# Recognition of L-fucose mutarotase by a minibinder

The site on bacterial L-fucose mutarotase posed a problem of mixed chemistry. Formed largely from loops, it placed aromatic and aliphatic side chains beside acidic and basic ones. A binder had to cover the nonpolar surface without leaving the neighboring charges cut off from both water and partners.

Target sequence: MLINVDPLLSPDILSTLRSMGHGDRLVLSDANFPSYSHNSTLHRMDGLNINQAAKAILSVFPLDSFIAEPVLRMEIDGKPDEINEVHQDLINTVKNISGNNWKVGSIERQKFYAEAKKAFAVITTSDTRPYGCFIFIKGVLKPDGSVWIV

Starting sequence of the 94-residue minibinder: HYFHHYRPGDLTHEDALRILRELEPIATPRDKPYVRRMMPIVEKDERERRAELGADGARVSEDDFAKYDSLVTAVERDIRKQRREDRRHRHHHQ

Predicted starting complex, target first:
Amino acid sequence: MLINVDPLLSPDILSTLRSMGHGDRLVLSDANFPSYSHNSTLHRMDGLNINQAAKAILSVFPLDSFIAEPVLRMEIDGKPDEINEVHQDLINTVKNISGNNWKVGSIERQKFYAEAKKAFAVITTSDTRPYGCFIFIKGVLKPDGSVWIV
Amino acid sequence: HYFHHYRPGDLTHEDALRILRELEPIATPRDKPYVRRMMPIVEKDERERRAELGADGARVSEDDFAKYDSLVTAVERDIRKQRREDRRHRHHHQ
């Protein structure tokens, strides 16, 4: 165990998160996402839902302030304004863990798949709620441990 | 590798800008906008440091070094990764 590190973050996940640079993308997916066909770097958070996984990841993962929307949710049927339960749970988790400054945008499903192929890694969960897929874009920590906000 | 040759107190804002200008044309499409956006940030940081410290403000602070290094490291890694992919594809097609 590590001081101030959520025990849900396995050694392999920690290695991946630590290795990501400024602007690198991480996919967090529901159970229906075709993870094995989209990215060679895949981690599993089996038995967890999006709420638990996102909380653990965001507790150590700085969001990118170069981008207006450093979190992207998968759109429901091309409707960028439509939000379901898992989307609202993720939006609340970002607010609660990362703070009020971080906006969650949307991305159309086929574009999501294209981004997932280029992402640094995919982390899958057991969440069965539909469209429960997200992209986090990594920012920068300052030496004092605070997130760099431009 | 450029920033890894400097200690935090030895890098100047002019050096950082030179490195970013060298990286931008060879950076991957994803990284180019990040490099472009960092350049005016370095210029602003220099103006602020010089206003505070005079001539000594030519040198990058420890905090600013960490910001620039984080991006440059990711950009250099992505360039190396792209070059390995390009070599692999040429060999497979021949």

All structures and outcomes described here were predicted, and none was measured. Each mutant carried edits to the binder and was compared with the working design, the best sequence up to that point.

## 1. Arg37Met

Arg37Met lost to the starting design by a wide margin in predicted binding. Binder Arg37, on helix 2, had rested against target Phe66 and hydrogen-bonded to its backbone. Methionine offered a flexible chain with neither charge nor a hydrogen-bond donor, and the mutant could not be placed reliably on the target. Nonpolar bulk alone seemed insufficient here.

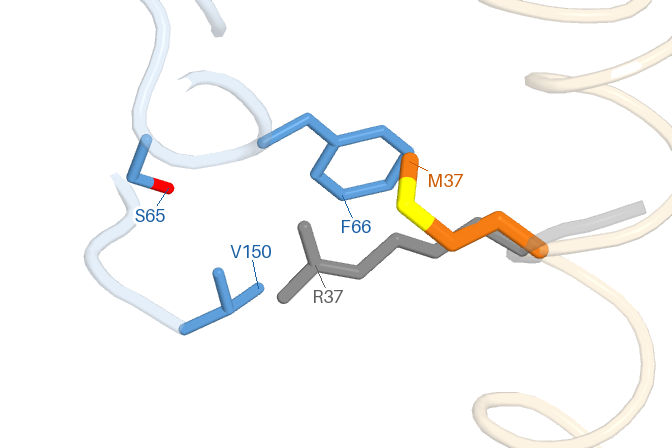
Arg37Met overlaid on the earlier design's pose, with the old side chain gray, the new one orange, and target Ser65, Phe66 and Val150 blue. Only one of the repeated predictions is pictured each time, with dashes for its possible hydrogen bonds; the text follows the consensus of the predictions, so the two can differ.

## 2. Tyr34Met

For Tyr34Met, the model returned severely impaired binding. Binder Tyr34, on helix 2, had fitted against target His22, Gly23, Asp64, Phe66 and Ile67, and hydrogen-bonded to that aspartate. The mutant had no dependable bound arrangement, plausibly because methionine supplied neither the broad ring nor the hydroxyl.

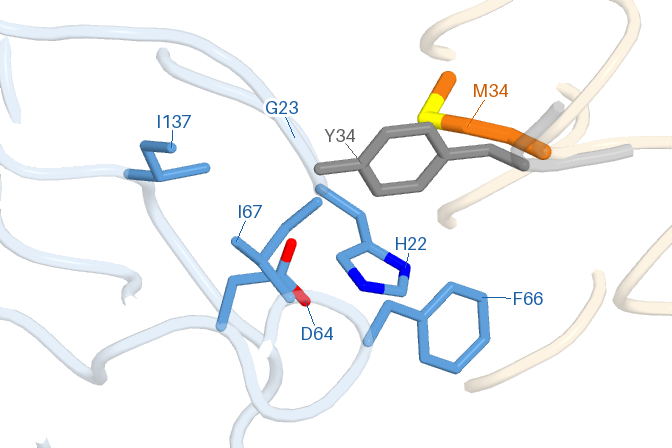
Tyr34Met overlaid on the earlier pose, among target His22, Gly23, Asp64, Phe66 and Ile67.

## 3. Arg37Lys/Ser70Ala

The computed effect of Arg37Lys/Ser70Ala on binding was favorable, and both edits entered the working design. Binder Lys37 retained the positive charge and the packing against target Phe66, though not the backbone hydrogen bond. On helix 3, binder Ser70 had only grazed target His22 and Val140, whereas alanine settled against the valine. Elsewhere, binder Ala74 lost contact with target Gly21, and binder Arg77 with target Phe120.

Removing a hydroxyl beside a nonpolar residue may have helped, but neither edit was tested alone.

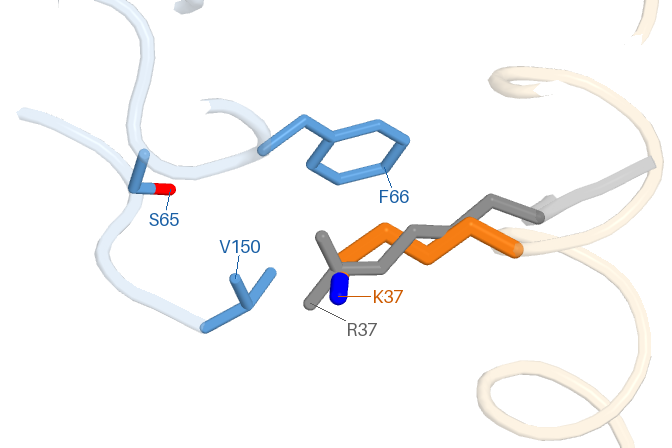
Arg37Lys beside target Ser65, Phe66 and Val150.

## 4. Arg59Tyr/Asp64Val

When Arg59Tyr/Asp64Val was modeled, it appeared to impair binding greatly. Neither binder Arg59, in a loop, nor binder Asp64, on helix 3, had touched the target consistently, yet the mutant gave no trustworthy complex. The contacts did not explain the cost of replacing these two charged residues.

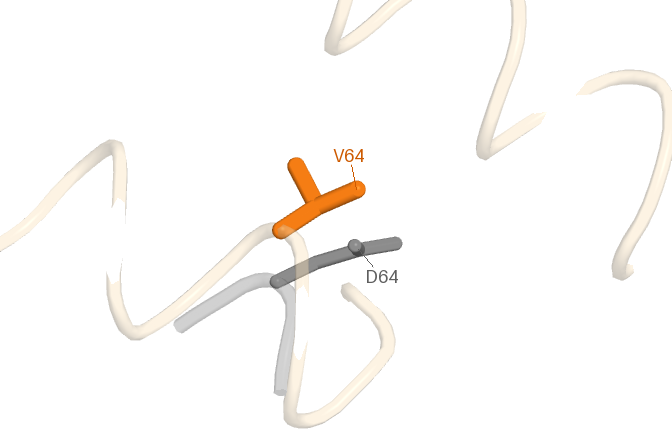
Binder Asp64Val overlaid on the earlier pose, with no target residue near enough to draw.

## 5. Arg30Trp

Arg30Trp yielded a binder predicted to grip far less firmly than the working design. From its loop, binder Arg30 had formed a salt bridge with target Asp24 and a hydrogen bond to the backbone of target Gly23, despite the like charge of target Arg25 nearby. The mutant's placement was uncertain. A rigid, neutral indole probably suited this charged patch poorly, even though it removed the possible repulsion.

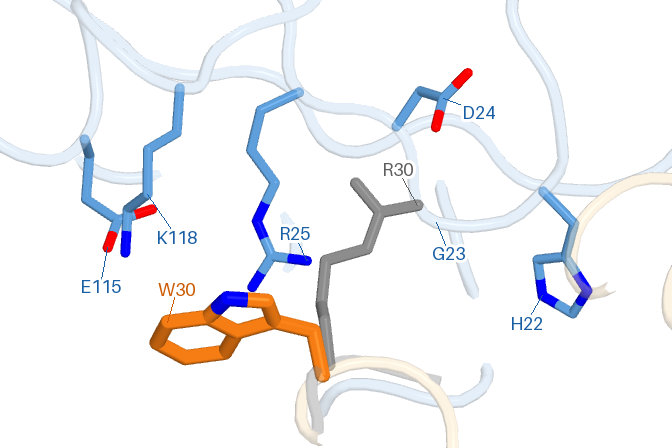
Arg30Trp overlaid on the earlier pose, near target Gly23, Asp24, Arg25 and Lys118.

## 6. Tyr34Arg

Tyr34Arg left the predicted hold on the target much looser. Arginine could in principle have paired with target Asp64, the tyrosine's hydrogen-bond partner, but no reliable complex emerged. As with methionine, a flexible chain apparently could not reproduce the fit of the phenol against target His22, Phe66 and their neighbors.

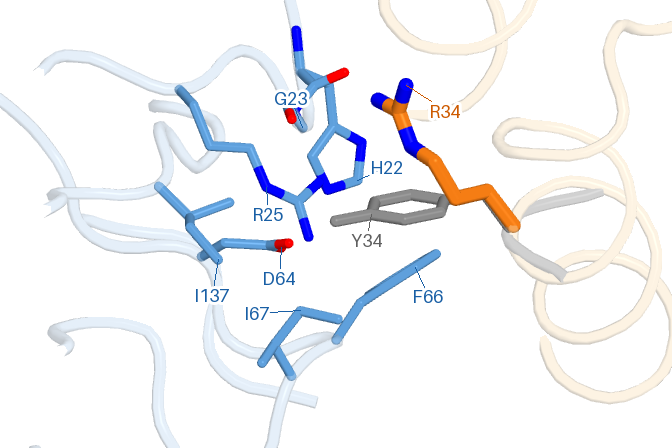
Tyr34Arg overlaid on the earlier pose, among target His22, Arg25, Asp64 and Phe66.

## 7. Lys67Ile

Against the working design, Lys67Ile had the advantage in predicted binding and was carried forward. Binder Lys67, on helix 3, had lain against target Lys142 and Trp148, and isoleucine kept both partners. The gain therefore probably lay in the character of the contact: a nonpolar side chain could cover the indole and the lysine's hydrocarbon stem without bringing two positive charges together.

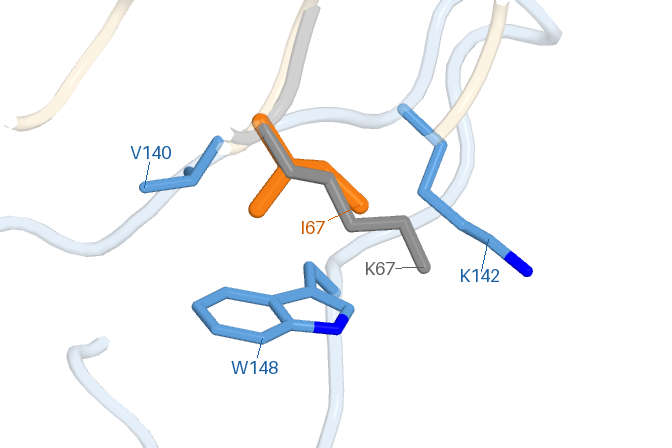
Lys67Ile beside target Val140, Lys142 and Trp148.

## 8. Asp64Val

The model indicated weaker binding for Asp64Val alone. Binder Asp64 had lacked a steady partner, and valine merely brushed target Trp148. Although binder Ile67 gained contact with target Val140, binder Met38 came away from target Phe66 and Trp148, and binder Ile41 from target Val150. The edit on helix 3 thus seemed to disturb the seating of helix 2.

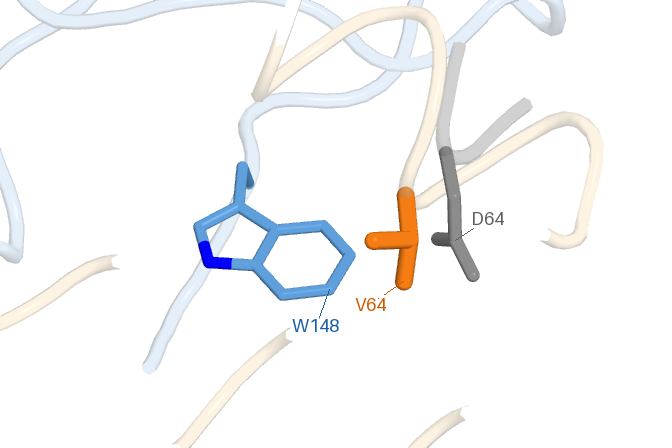
Binder Asp64Val near target Trp148.

## 9. Met38Val

The predicted effect of Met38Val on binding was unfavorable. Binder Met38, on helix 2, had spanned target Phe66 and Trp148, while valine scarcely reached the tryptophan. Binder Ile41 also lost target Phe66, although binder Ile67 picked up target Pro143. The branched side chain was probably too short to cover both rings.

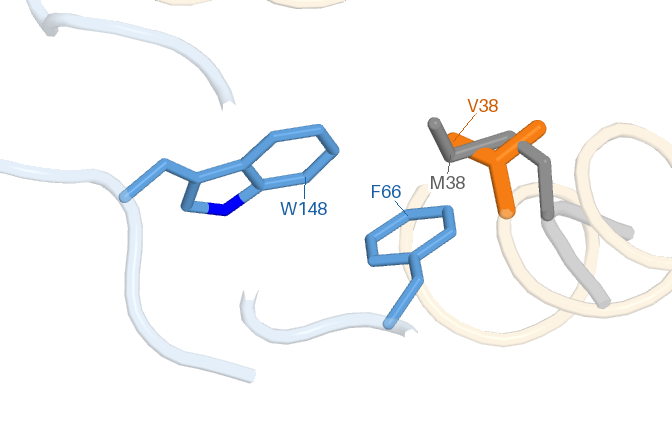
Met38Val facing target Phe66 and Trp148.

## 10. Tyr34Ile/Asp63Val

As modeled, Tyr34Ile/Asp63Val appeared to weaken binding sharply. Isoleucine removed the ring of binder Tyr34 and its hydroxyl link to target Asp64, while valine replaced binder Asp63, which had leaned on target Pro143 from helix 3. No bound geometry could be trusted. The result agreed with the other tyrosine replacements, but the share due to Asp63Val remained unknown.

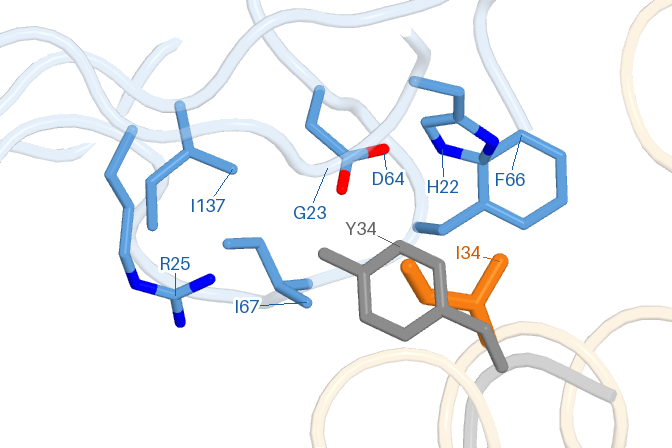
Tyr34Ile among target His22, Gly23, Asp64, Phe66 and Ile67.

## 11. Asp63Trp

Asp63Trp produced a binder expected to grip much less firmly. Tryptophan still met target Pro143, as the aspartate had, but binder Ile67 lost target Lys142 and binder Ala70 lost target Val140. Aromatic rings often stack well on proline, yet here the added bulk may have displaced the next turns of helix 3.

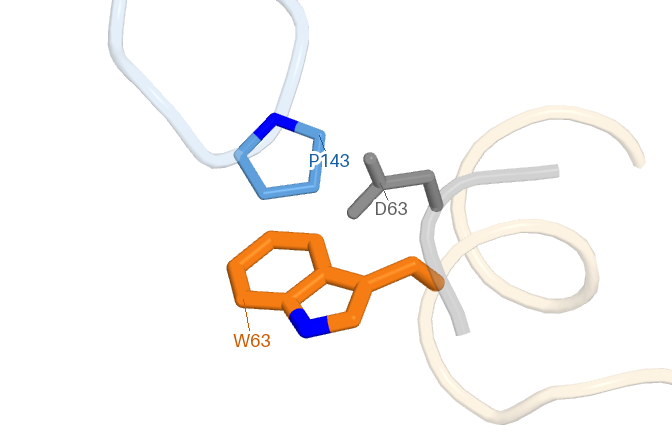
Asp63Trp beside target Pro143.

## 12. Arg30Trp/Ile41Leu

Arg30Trp/Ile41Leu left the modeled hold far looser. In this working design, binder Arg30 showed only its proximity to the like-charged target Arg25. Tryptophan hydrogen-bonded to the backbone of target Gly23 and lay against target Arg25 and Lys118. On helix 2, binder Leu41 kept the isoleucine's contacts with target Phe66 and Trp148 but lost target Val150.

The tryptophan's new contacts did not translate into a better design. Since Arg30Trp had already been very costly alone, the loss could not be assigned to leucine.

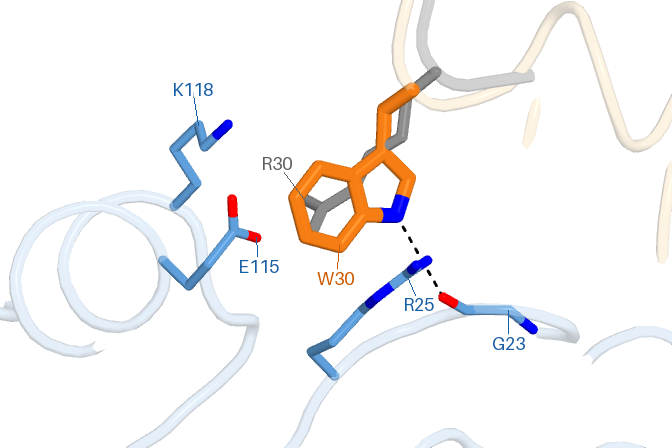
Arg30Trp near target Gly23, Arg25, Glu115 and Lys118.

## 13. Arg77Tyr

Between Arg77Tyr and the working design, predicted binding heavily favored the working design. Binder Arg77, on helix 3, had formed a salt bridge with target Asp24, and the mutant had no well-defined placement. Neutral tyrosine could not preserve that ion pair, and may also have left the repulsion between binder Asp78 and target Asp24 uncompensated.

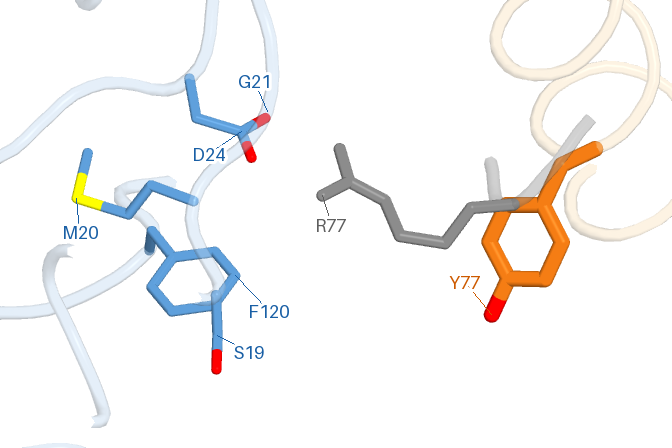
Arg77Tyr near target Ser19, Met20, Gly21, Asp24 and Phe120.

## 14. Tyr34Arg/Ile41Leu

For Tyr34Arg/Ile41Leu, the calculation gave greatly impaired binding. The edits replaced both the tyrosine bonded to target Asp64 and the isoleucine resting on target Phe66, Trp148 and Val150, and the complex was too uncertain to reveal new contacts. Tyr34Arg alone had behaved similarly, so leucine evidently offered no rescue.

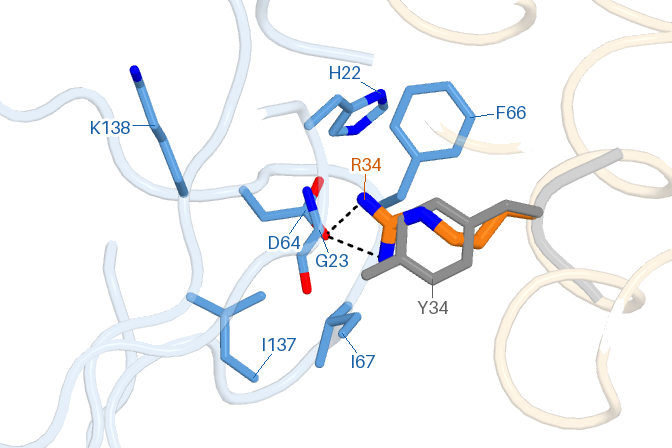
Tyr34Arg among target His22, Gly23, Asp64, Phe66 and Ile67.

## 15. Ile41Leu/Ile79Arg

The computed effect of Ile41Leu/Ile79Arg on binding was strongly unfavorable. Binder Ile41 had covered target Phe66, Trp148 and Val150, whereas binder Ile79, on helix 3, had no persistent target contact. The mutant could not be positioned with confidence. Altered branching at the interface or a charge that disturbed the binder's own fold might have been responsible, but the two could not be separated.

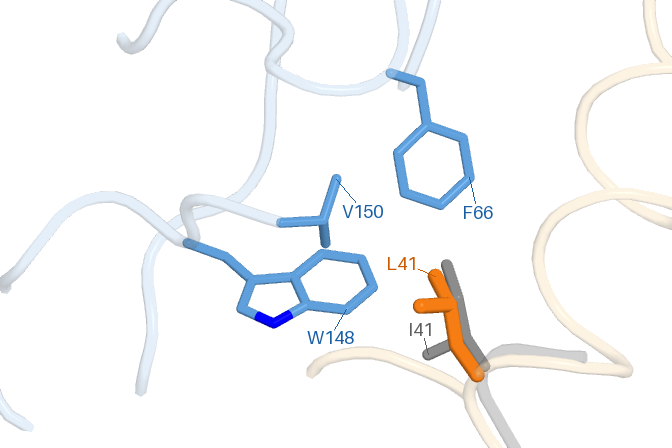
Ile41Leu beside target Phe66, Trp148 and Val150.

## 16. Ile67Met

In the model, Ile67Met appeared to enhance binding, and the edit was kept. Like isoleucine, binder Met67 lay against target Lys142 and Trp148. Binder Leu71 now reached target Phe66 and binder Ala74 met target His22, while binder Ile41 lost target Trp148. An unbranched, flexible side chain, still uncharged, may have let helix 3 settle more closely.

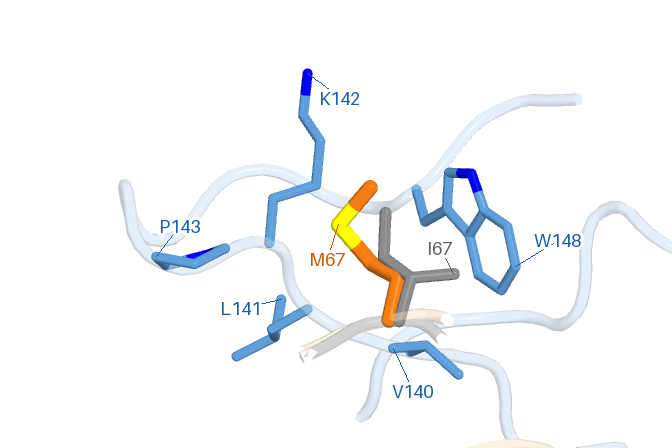
Binder Ile67Met beside target Val140, Leu141, Lys142, Pro143 and Trp148.

## The final design and the demands of the site

The best design overall carried Arg37Lys/Lys67Met/Ser70Ala relative to the start. It ranked far above the start in predicted binding, and its interface was modeled with confidence.

Final sequence: HYFHHYRPGDLTHEDALRILRELEPIATPRDKPYVRKMMPIVEKDERERRAELGADGARVSEDDFAMYDALVTAVERDIRKQRREDRRHRHHHQ

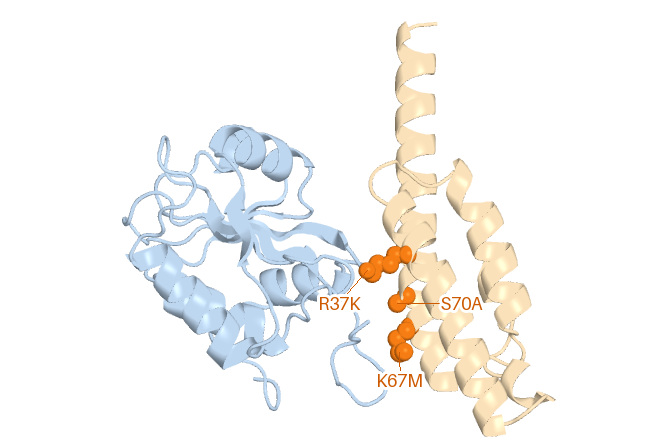
The final complex, with the target pale blue, the binder pale orange and the side chains that differ from the start as orange spheres.

On binder helix 2, the predictions favored close coverage of target Phe66. This meant Tyr34, combining ring packing with a hydrogen bond to target Asp64, a positively charged residue at 37, and a long nonpolar residue at 38 that also reached target Trp148. Binder Ile41 completed the patch, although its replacement was never tested alone.

Along binder helix 3, they favored modest bulk at 63, against target Pro143, and an uncharged residue at 67, where methionine surpassed isoleucine and isoleucine surpassed lysine. Alanine at 70, against target Val140, was favored in combination with binder Lys37. Near target Asp24, the preference was to retain binder Arg30 and Arg77.

The predictions argued against replacing binder Tyr34, shortening binder Met38, exchanging those arginines for aromatic rings, or adding tryptophan at binder position 63 or valine at 64. Nonpolar side chains appeared to help only where their shape fitted and the neighboring charges kept their partners.